# An antibody Fv against a non-heme iron oxygenase ferredoxin subunit

A phenylalanine sits in a surface loop of this target, between an aspartate and a proline. The protein is the ferredoxin subunit of a non-heme iron oxygenase from Pseudomonadota, and the site also takes in histidine-bearing loops and strands that carry glutamates and leucines. Every structure and change in binding described here is predicted by computation, and none is measured at the bench.

Target sequence: MSTLVRIEKKSLDPDGPSLFEHGQERIAIYELRGVYYATQDGCTHAKASLSEGEILEGDLIECPVHGGTFHIPTGRAVDFPCERPIRTYRVADDGEFLVVDLAQEAACGAGLVERNV

Starting Fv: VH: EVQLQESGPSLVKPSQTLSLTCSVTGDSNTDALISWIRKFPGNKLEYMGYIIGEDETGYHPSLKSRISITRDTSKNQYYLQLNSVTTEDTATYYCARLPLGYWGQGTSVTVSS VL: DIVLTQSPATLSVTPGDSVSLSCRASQSIGVVLHWYQQKSHESPRLLIKYASTSLSGIPSRFSGSGSGTDFTLSINSVETEDFGMYFCQQKIIEHLTFGGGTKLEIK

Co-folded model of the target and the binder:
């Protein structure tokens, strides 16, 4: 299965994260101030879909089940109970489409908790 | 429409084990994180601990030697055990679902001879 | 451990007054600070999450502000149903902790 996923921008949820499935991979897509990001959809702490969560101030995604958060651009776990980072994917924006590279991580979540202001 | 309800004894003698049940309805998510919180006389809240999944737990350091949180997924019930209670464990006990927007009504427990 | 210190411990007001409740963290917690209301004989109710984000259905007279170590819950024109306890809460690092609470009572 190809590791490149093409996603039509018009198919994205304008009010929150969007879920896309490619093979067995579930991907959450976010728009923050005109820039697009992609992460694994699964919360690292339990069976929970981040695309069903809320985007919060400080570029955070809140797990809808546990209330822990991750920093969307980096995948870092920010608050309890989330301790392990989520995987991020590189996203290219070619106008009408996004190209998500499932083989290429956009950023590595550090072991340090990053606090936002 | 998630609802949580605590149940158990209202009176427990010192040195006994306090056992409480949290029954959850209106939610089919078996991977929810359930927390136990208590409120002491004088209105101080203490986060006691949590359970997520089958057996992943975390406990407040001051309680870790005598607390146990467990679950029965078939009944959607969660259990708190607190061993060797003293009068200082007199409190109202709550179960809650993270994010802490869904709380039970609380159950008042008095530890007394 | 992160200690949350709330002040004042008690705030006596007349309905219609505007008030501010303080919560200070022993170290920076960014915006990861939540506010709860607990009225007599009720369970706690989440009002404000992440310092300033109001929950759906919360009256607009409640607002939160702050970041880092200093946080404020403001109530503009207190109503009689607002009397009760107010707690701040954080969950940075590995454990969730509450402040000591502020009692809002009628003068």
């Amino acid at each position: 299965m190809s590791t490149l996923v093409r996603i039509e921008k018009k198919s994205l949820d304008p009010d929150g994260p969007s879920l896309f499935e490619h093979g067995q991979e579930r991907i959450a897509i976010y728009e923050l101030r005109g820039v697009y990001y992609a992460t694994q959809d699964g919360c690292t702490h339990a069976k929970a879909s981040l695309s069903e969560g809320e985007i919060l101030e400080g570029d955070l995604i809140e797990c809808p089940v546990h209330g822990g958060t991750f920093h969307i651009p980096t995948g870092r776990a920010v608050d309890f109970p989330c301790e392990r980072p989520i995987r991020t994917y590189r996203v290219a924006d070619d106008g009408e489409f996004l190209v998500v590279d499932l083989a290429q991580e956009a950023a590595c979540g550090a072991g340090l908790v990053e606090r936002n202001v | 429409e998630v609802q949580l309800q605590e149940s158990g004894p209202s009176l427990v003698k010192p040195s006994q084990t306090l056992s409480l049940t949290c029954s959850v309805t209106g939610d089919s998510n078996t991977d929810a994180l359930i927390s136990w919180i208590r409120k002491f006389p004088g209105n101080k809240l203490e986060y006691m601990g949590y359970i997520i999944g089958e057996d992943e737990t975390g406990y407040h350091p001051s309680l870790k030697s005598r607390i146990s949180i467990t679950r029965d997924t078939s009944k959607n019930q969660y259990y708190l055990q607190l061993n060797s209670v003293t009068t200082e464990d007199t409190a109202t006990y709550y179960c809650a679902r993270l994010p802490l927007g869904y709380w039970g009504q609380g159950t008042s427990v008095t530890v007394s001879s | 451990d992160i200690v949350l210190t709330q002040s004042p411990a008690t705030l006596s007001v007349t309905p219609g007054d505007s008030v501010s409740l303080s919560c200070r963290a022993s170290q920076s917690i960014g915006v990861v600070l939540h506010w709860y209301q607990q009225k007599s004989h009720e369970s706690p109710r989440l009002l404000i999450k992440y310092a300033s984000t109001s929950l759906s259905g919360i009256p607009s007279r409640f607002s939160g502000s702050g970041s880092g170590t200093d946080f404020t819950l403001s109530i503009n024109s207190v109503e009689t149903e607002d009397f009760g306890m107010y707690f701040c809460q954080q969950k940075i690092i590995e454990h969730l902790t509450f402040g000591g609470g502020t009692k809002l009572e009628i003068k």

Binder residues are marked HC for the heavy chain or LC for the light chain, and unmarked residues belong to the target. Numbering runs sequentially along each chain and follows no antibody scheme. Each mutant is made from the best design so far, called the parent.

## Around the CDR2 tyrosines

The first mutant combines HC Y50T with LC I29V. HC Y50, in CDR-H2, rests against the target's phenylalanine, F80, while LC I29, in CDR-L1, has no lasting contact with the target. Computed binding goes down sharply, and the parent stays. The mutant cannot be placed on the target with confidence, so its contacts are unknown. Threonine is probably too short to replace a ring beside F80, but either mutation could be responsible.

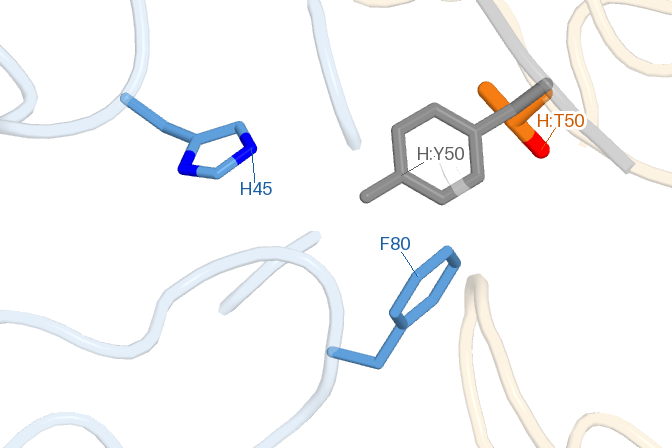
HC Y50T is laid onto the parent's pose near target H45 and F80, with the old side chain gray, the new one orange and target residues blue. These views use one predicted model apiece and draw its polar contacts as dashes; the text counts only contacts that most of the models share.

Next come HC A32P, HC L33I and LC I92L. In CDR-H1, HC A32 grazes V65 and HC L33 lies against P81, while LC I92, in CDR-L3, meets V78 and D79. The result is a large drop in computed binding, with no reliable pose. A proline followed by a β-branched residue may distort CDR-H1, although the three effects cannot be separated.

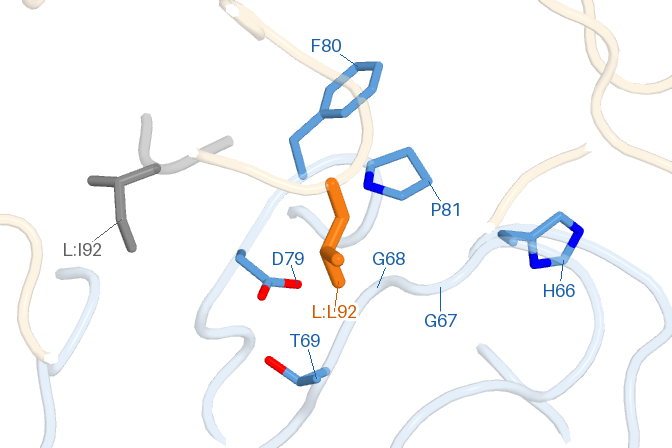
LC I92L is overlaid on the parent's pose beside target H66 to T69 and D79 to P81.

HC R97S, LC I29F and LC Y50L arrive together. HC R97, in CDR-H3, brushes P64 and V65, and LC I29 has no steady partner. LC Y50, in CDR-L2, lies against L56 and T69 and hydrogen-bonds to D79 and the G67 backbone. Computed binding falls steeply, and the binding mode becomes uncertain. Leucine has neither the flat ring nor the hydroxyl that lets tyrosine serve this partly polar patch, which plausibly contributes.

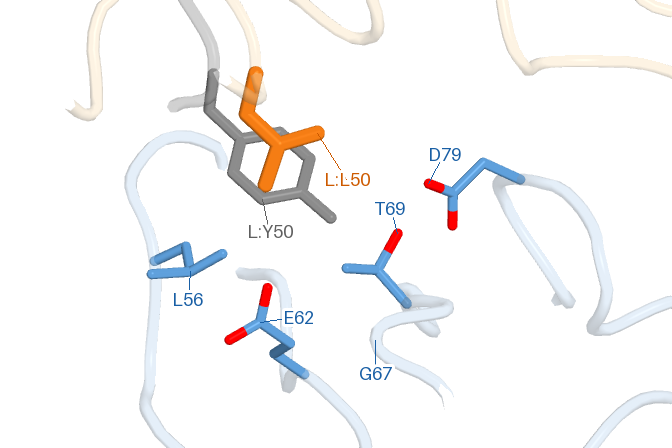
LC Y50L is shown with target L56, E62, G67, T69 and D79.

Another mutant carries HC L33S, HC I52Q and HC R97F. These replace the leucine on P81, a CDR-H2 isoleucine against H66, and the arginine that skims P64 and V65. Computed binding goes down, and no dependable complex emerges. Small, polar serine may leave the P81 ring uncovered, though the other mutations could matter as much.

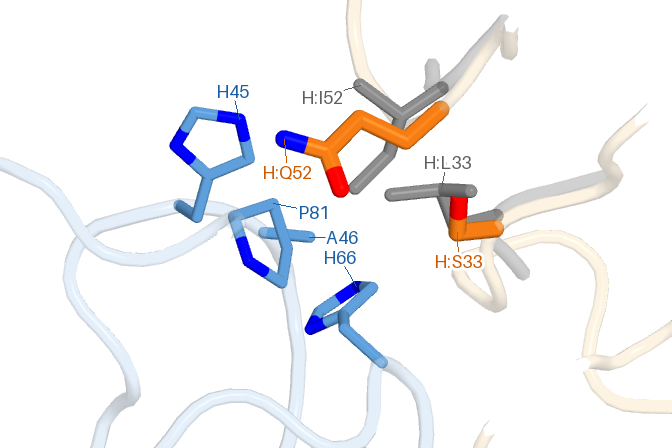
HC L33S and HC I52Q are set on the parent's pose with target H45, A46, H66 and P81.

HC Y50I and HC E56T both alter CDR-H2, where the tyrosine contacts F80 and the glutamate only just reaches H45. This pair sends computed binding far down and leaves the pose unresolved. Since HC E56 contributes little contact, loss of the aromatic ring is the likelier cause.

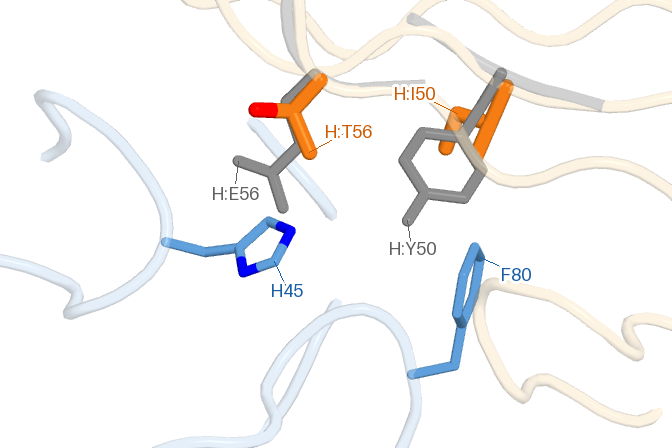
HC Y50I and HC E56T appear on the parent's pose beside target H45 and F80.

On the light chain, LC S28R changes a CDR-L1 serine with no stable target contact, and LC I92T changes the isoleucine against V78 and D79. Computed binding drops by a wide margin, with no trustworthy contacts to inspect. Threonine offers V78 less nonpolar surface, and arginine may disturb CDR-L1; both explanations remain open.

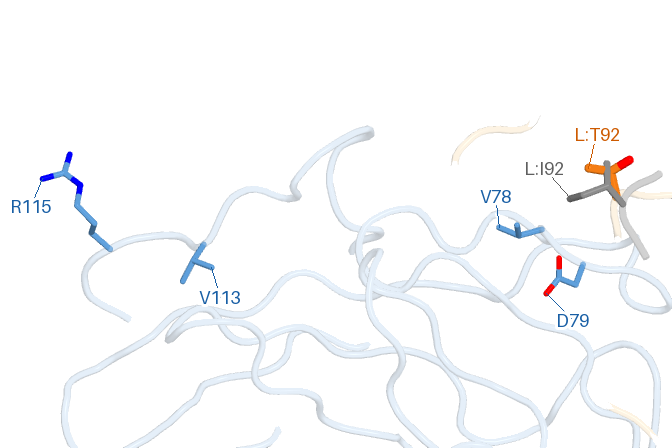
LC I92T is shown with target V78, D79, V113 and R115.

HC Y50F, made alone, removes just the hydroxyl from the ring that meets F80. Computed binding goes down, and the mutant has no well-defined pose. The hydroxyl therefore seems to matter, perhaps by orienting the ring or supporting nearby binder residues. The parent's contacts do not explain this, since they show no hydrogen bond from HC Y50 to the target.

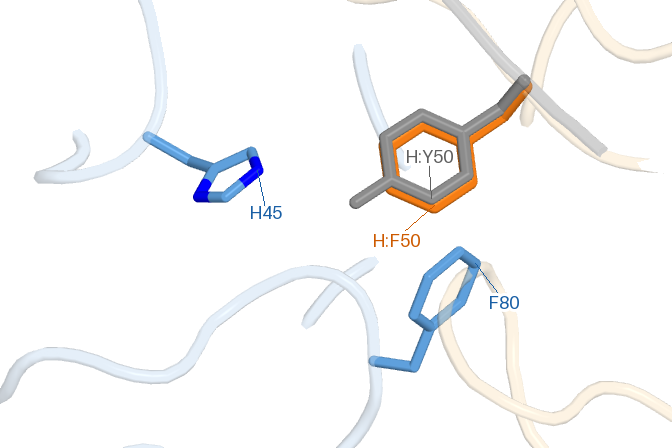
HC Y50F is superimposed on the parent's pose near target H45 and F80.

## The CDR1 loops and the target's V65 to G67 stretch

HC N29Q, HC Y50N and LC I29Y replace, respectively, a CDR-H1 asparagine against V65, the tyrosine on F80, and the isoleucine with no steady target partner. Computed binding is much lower, and the complex cannot be modelled confidently. Losing HC Y50 probably contributes, given that even phenylalanine falls short there.

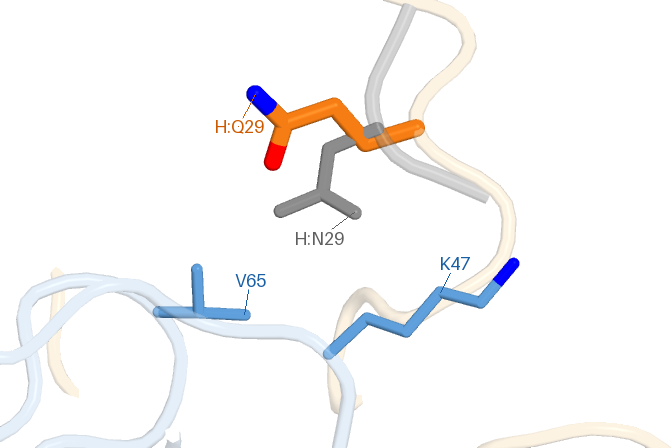
HC N29Q is laid onto the parent's pose with target K47 and V65.

LC I29L alone shifts a branch point in a side chain that makes no lasting target contact. Computed binding goes down sharply, and no reliable pose remains. Target contacts cannot account for this, but the position usually points into the antibody's core, where isoleucine may hold CDR-L1 in shape. The earlier mutants that changed LC I29 could thus owe much of their loss to it.

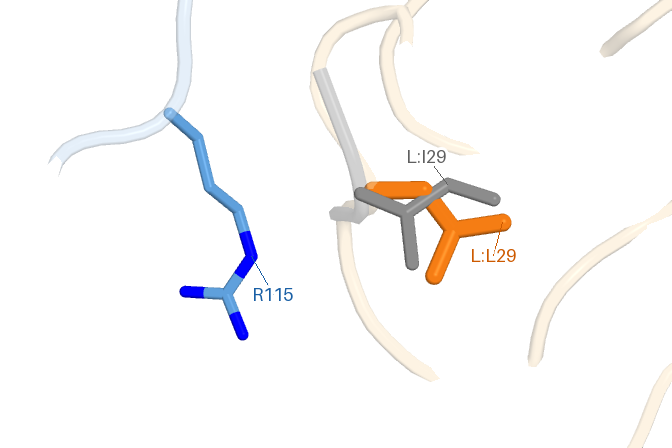
LC I29L is overlaid on the parent's pose with target R115.

The next pair is HC P99R and LC V32P. The CDR-H3 proline lies against G67, and the CDR-L1 valine against D79. A large fall in computed binding follows, with the pose undetermined. Arginine may be too bulky so near the target's backbone, and removing one proline while adding another could reshape both loops.

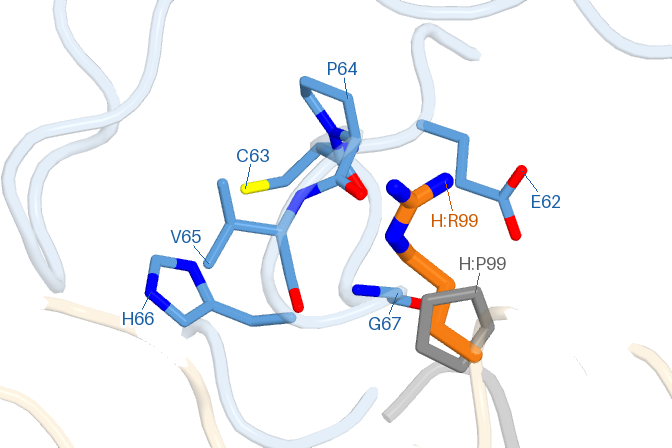
HC P99R is set on the parent's pose beside target E62 to G67.

HC D31R is paired with LC I29P. The CDR-H1 aspartate makes a backbone hydrogen bond to H66, whereas the isoleucine has no regular target contact. Computed binding goes far down, leaving no credible placement. The sensitivity of LC I29 could be explanation enough, so the effect of reversing the charge at HC D31 is unknown.

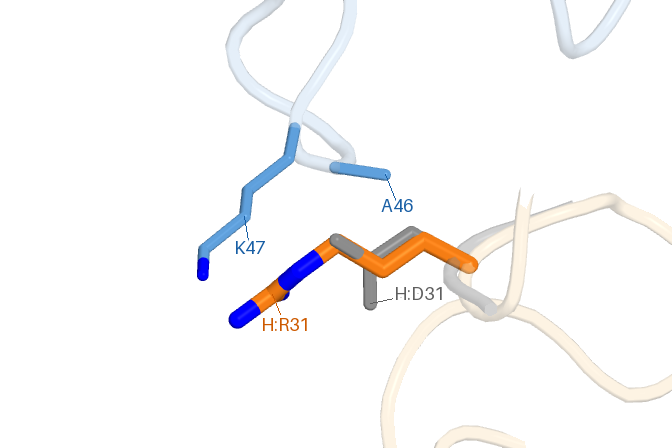
HC D31R appears on the parent's pose with target A46 and K47.

## The CDR3 loops and their CDR2 neighbours

HC L98F and HC G101L, both in CDR-H3, come with LC I92L. In the parent, still the starting Fv, HC L98 grazes H66, HC G101 has no steady target contact, and LC I92 rests on V78 and D79. Computed binding goes up greatly, and all three mutations pass into the new parent.

HC F98 now presses against F80, LC L92 forms a backbone-to-backbone hydrogen bond with F80, and HC L101 still has no lasting partner on the target. LC E94 and LC L96 also close against F80. In exchange, HC I52 loses its packing against H66, and LC K91 its packing against D79 and F80. The likely gain is a fuller pocket around the target's ring, built from both chains. No single mutation can claim it, and LC I92L also appears in an earlier mutant that fares badly.

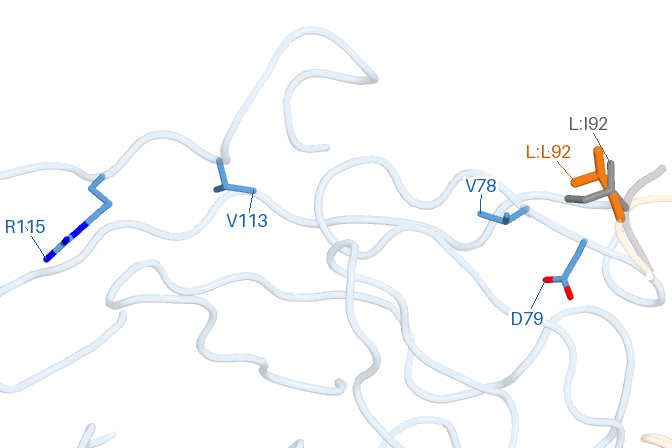
LC I92L is drawn with target V78, D79, V113 and R115.

HC I52E puts a carboxylate in CDR-H2, where the isoleucine now only brushes H45 and H66. Computed binding rises, and this mutant becomes the parent. HC E52 hydrogen-bonds to H45, so a marginal nonpolar contact seems to be traded for a polar one suited to histidine. The gain comes even though LC E94 now lies near the like charge of target E83. Glutamine can also hydrogen-bond, but the earlier HC I52Q has a different parent and two companion mutations, so it offers no clean comparison.

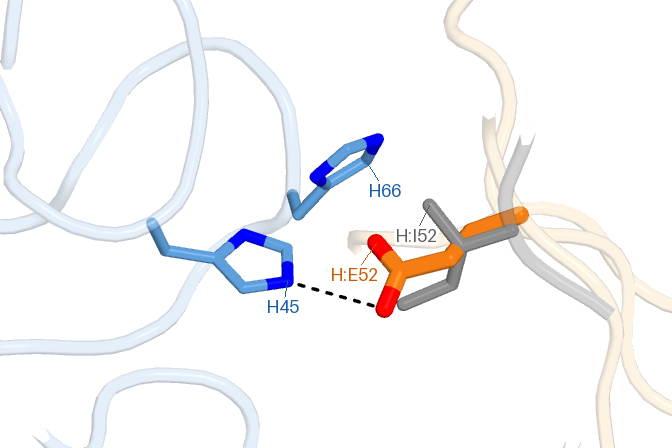
HC I52E is shown beside target H45 and H66.

LC A51V and LC I93T change a CDR-L2 alanine without steady target contact and a CDR-L3 isoleucine that skims F80. With this pair computed binding goes up, and both are carried forward. LC V51 just reaches E57, while LC T93 still touches F80 only lightly. These contacts hardly explain the gain, which may come from subtle adjustment of either loop.

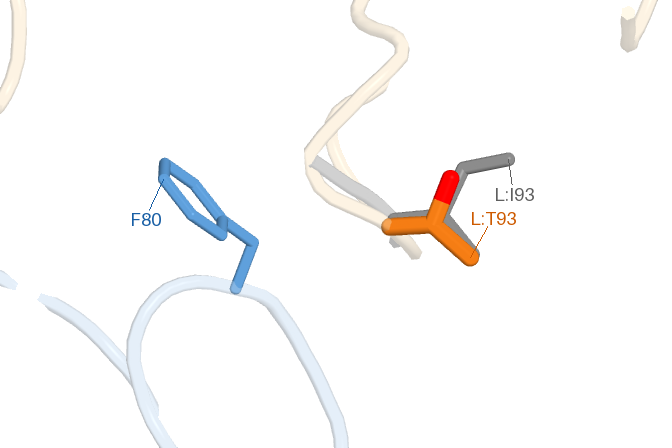
LC I93T is shown with target F80.

HC P99V replaces the CDR-H3 proline, which in this parent lies against H66. Computed binding goes down, so the proline stays. HC V99 contacts F80 and P81, but neighbouring HC F98 loses its own packing against those same residues. Proline probably holds the loop in a shape that presents HC F98 to the target, and valine appears to be a poor substitute for that ring.

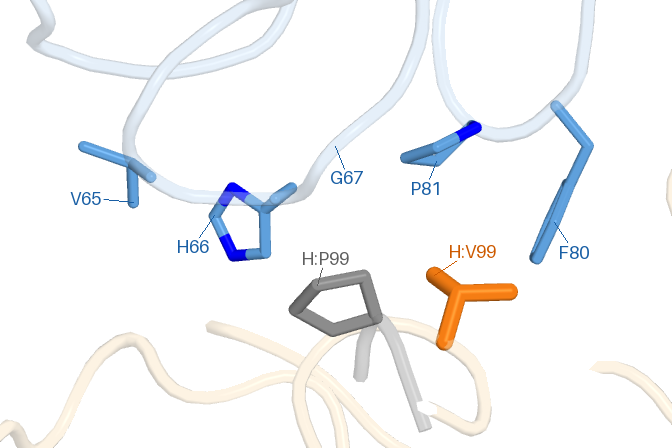
HC P99V is drawn with target V65, H66, G67, F80 and P81.

## The interface as a whole

The best design carries HC I52E, HC L98F, HC G101L, LC A51V, LC I92L and LC I93T. Its computed binding is far above that of the starting Fv, and its interface is predicted with confidence.

Final Fv: VH: EVQLQESGPSLVKPSQTLSLTCSVTGDSNTDALISWIRKFPGNKLEYMGYIEGEDETGYHPSLKSRISITRDTSKNQYYLQLNSVTTEDTATYYCARFPLLYWGQGTSVTVSS VL: DIVLTQSPATLSVTPGDSVSLSCRASQSIGVVLHWYQQKSHESPRLLIKYVSTSLSGIPSRFSGSGSGTDFTLSINSVETEDFGMYFCQQKLTEHLTFGGGTKLEIK

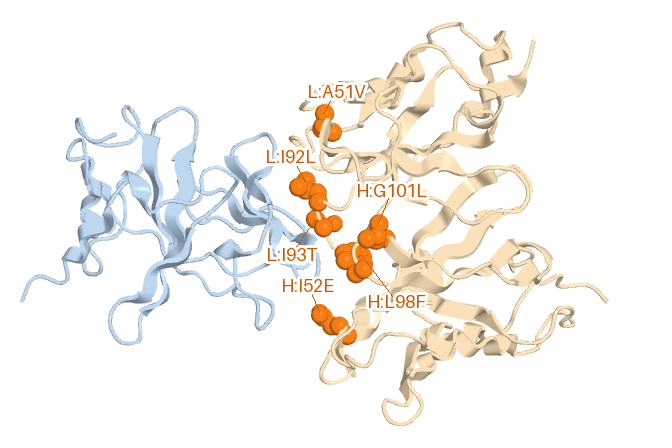
The whole final complex shows the target in pale blue and the binder in pale orange, with side chains that differ from the start as orange spheres.

The predictions favor a binder that encloses target F80. Aromatic HC Y50 and HC F98, aliphatic HC L33 and LC L96, and LC E94 gather around it, with HC L33 and HC F98 also covering P81. The backbones of LC K91 and LC L92 hydrogen-bond to the F80 backbone.

Around that pocket, the favored design meets polar groups with complementary ones. A glutamate at HC 52 reaches H45, and HC D31 keeps its backbone hydrogen bond to H66. Lysines answer the target's acids, LC K49 pairing with E54 and E62 and LC K91 with D79, while LC S52 hydrogen-bonds to E57. LC Y50 both covers L56 and T69 and hydrogen-bonds to G67 and D79.

The clearest things to avoid come from single mutations: removing the hydroxyl of HC Y50, exchanging LC I29 even for leucine, and replacing HC P99 with valine. New prolines in the CDR1 loops and loss of LC Y50 are also suspect, though seen only in combinations. Overall, the predictions favor a snug aromatic and aliphatic pocket for F80, polar partners at its rim, and preservation of the residues that appear to hold the loops in shape.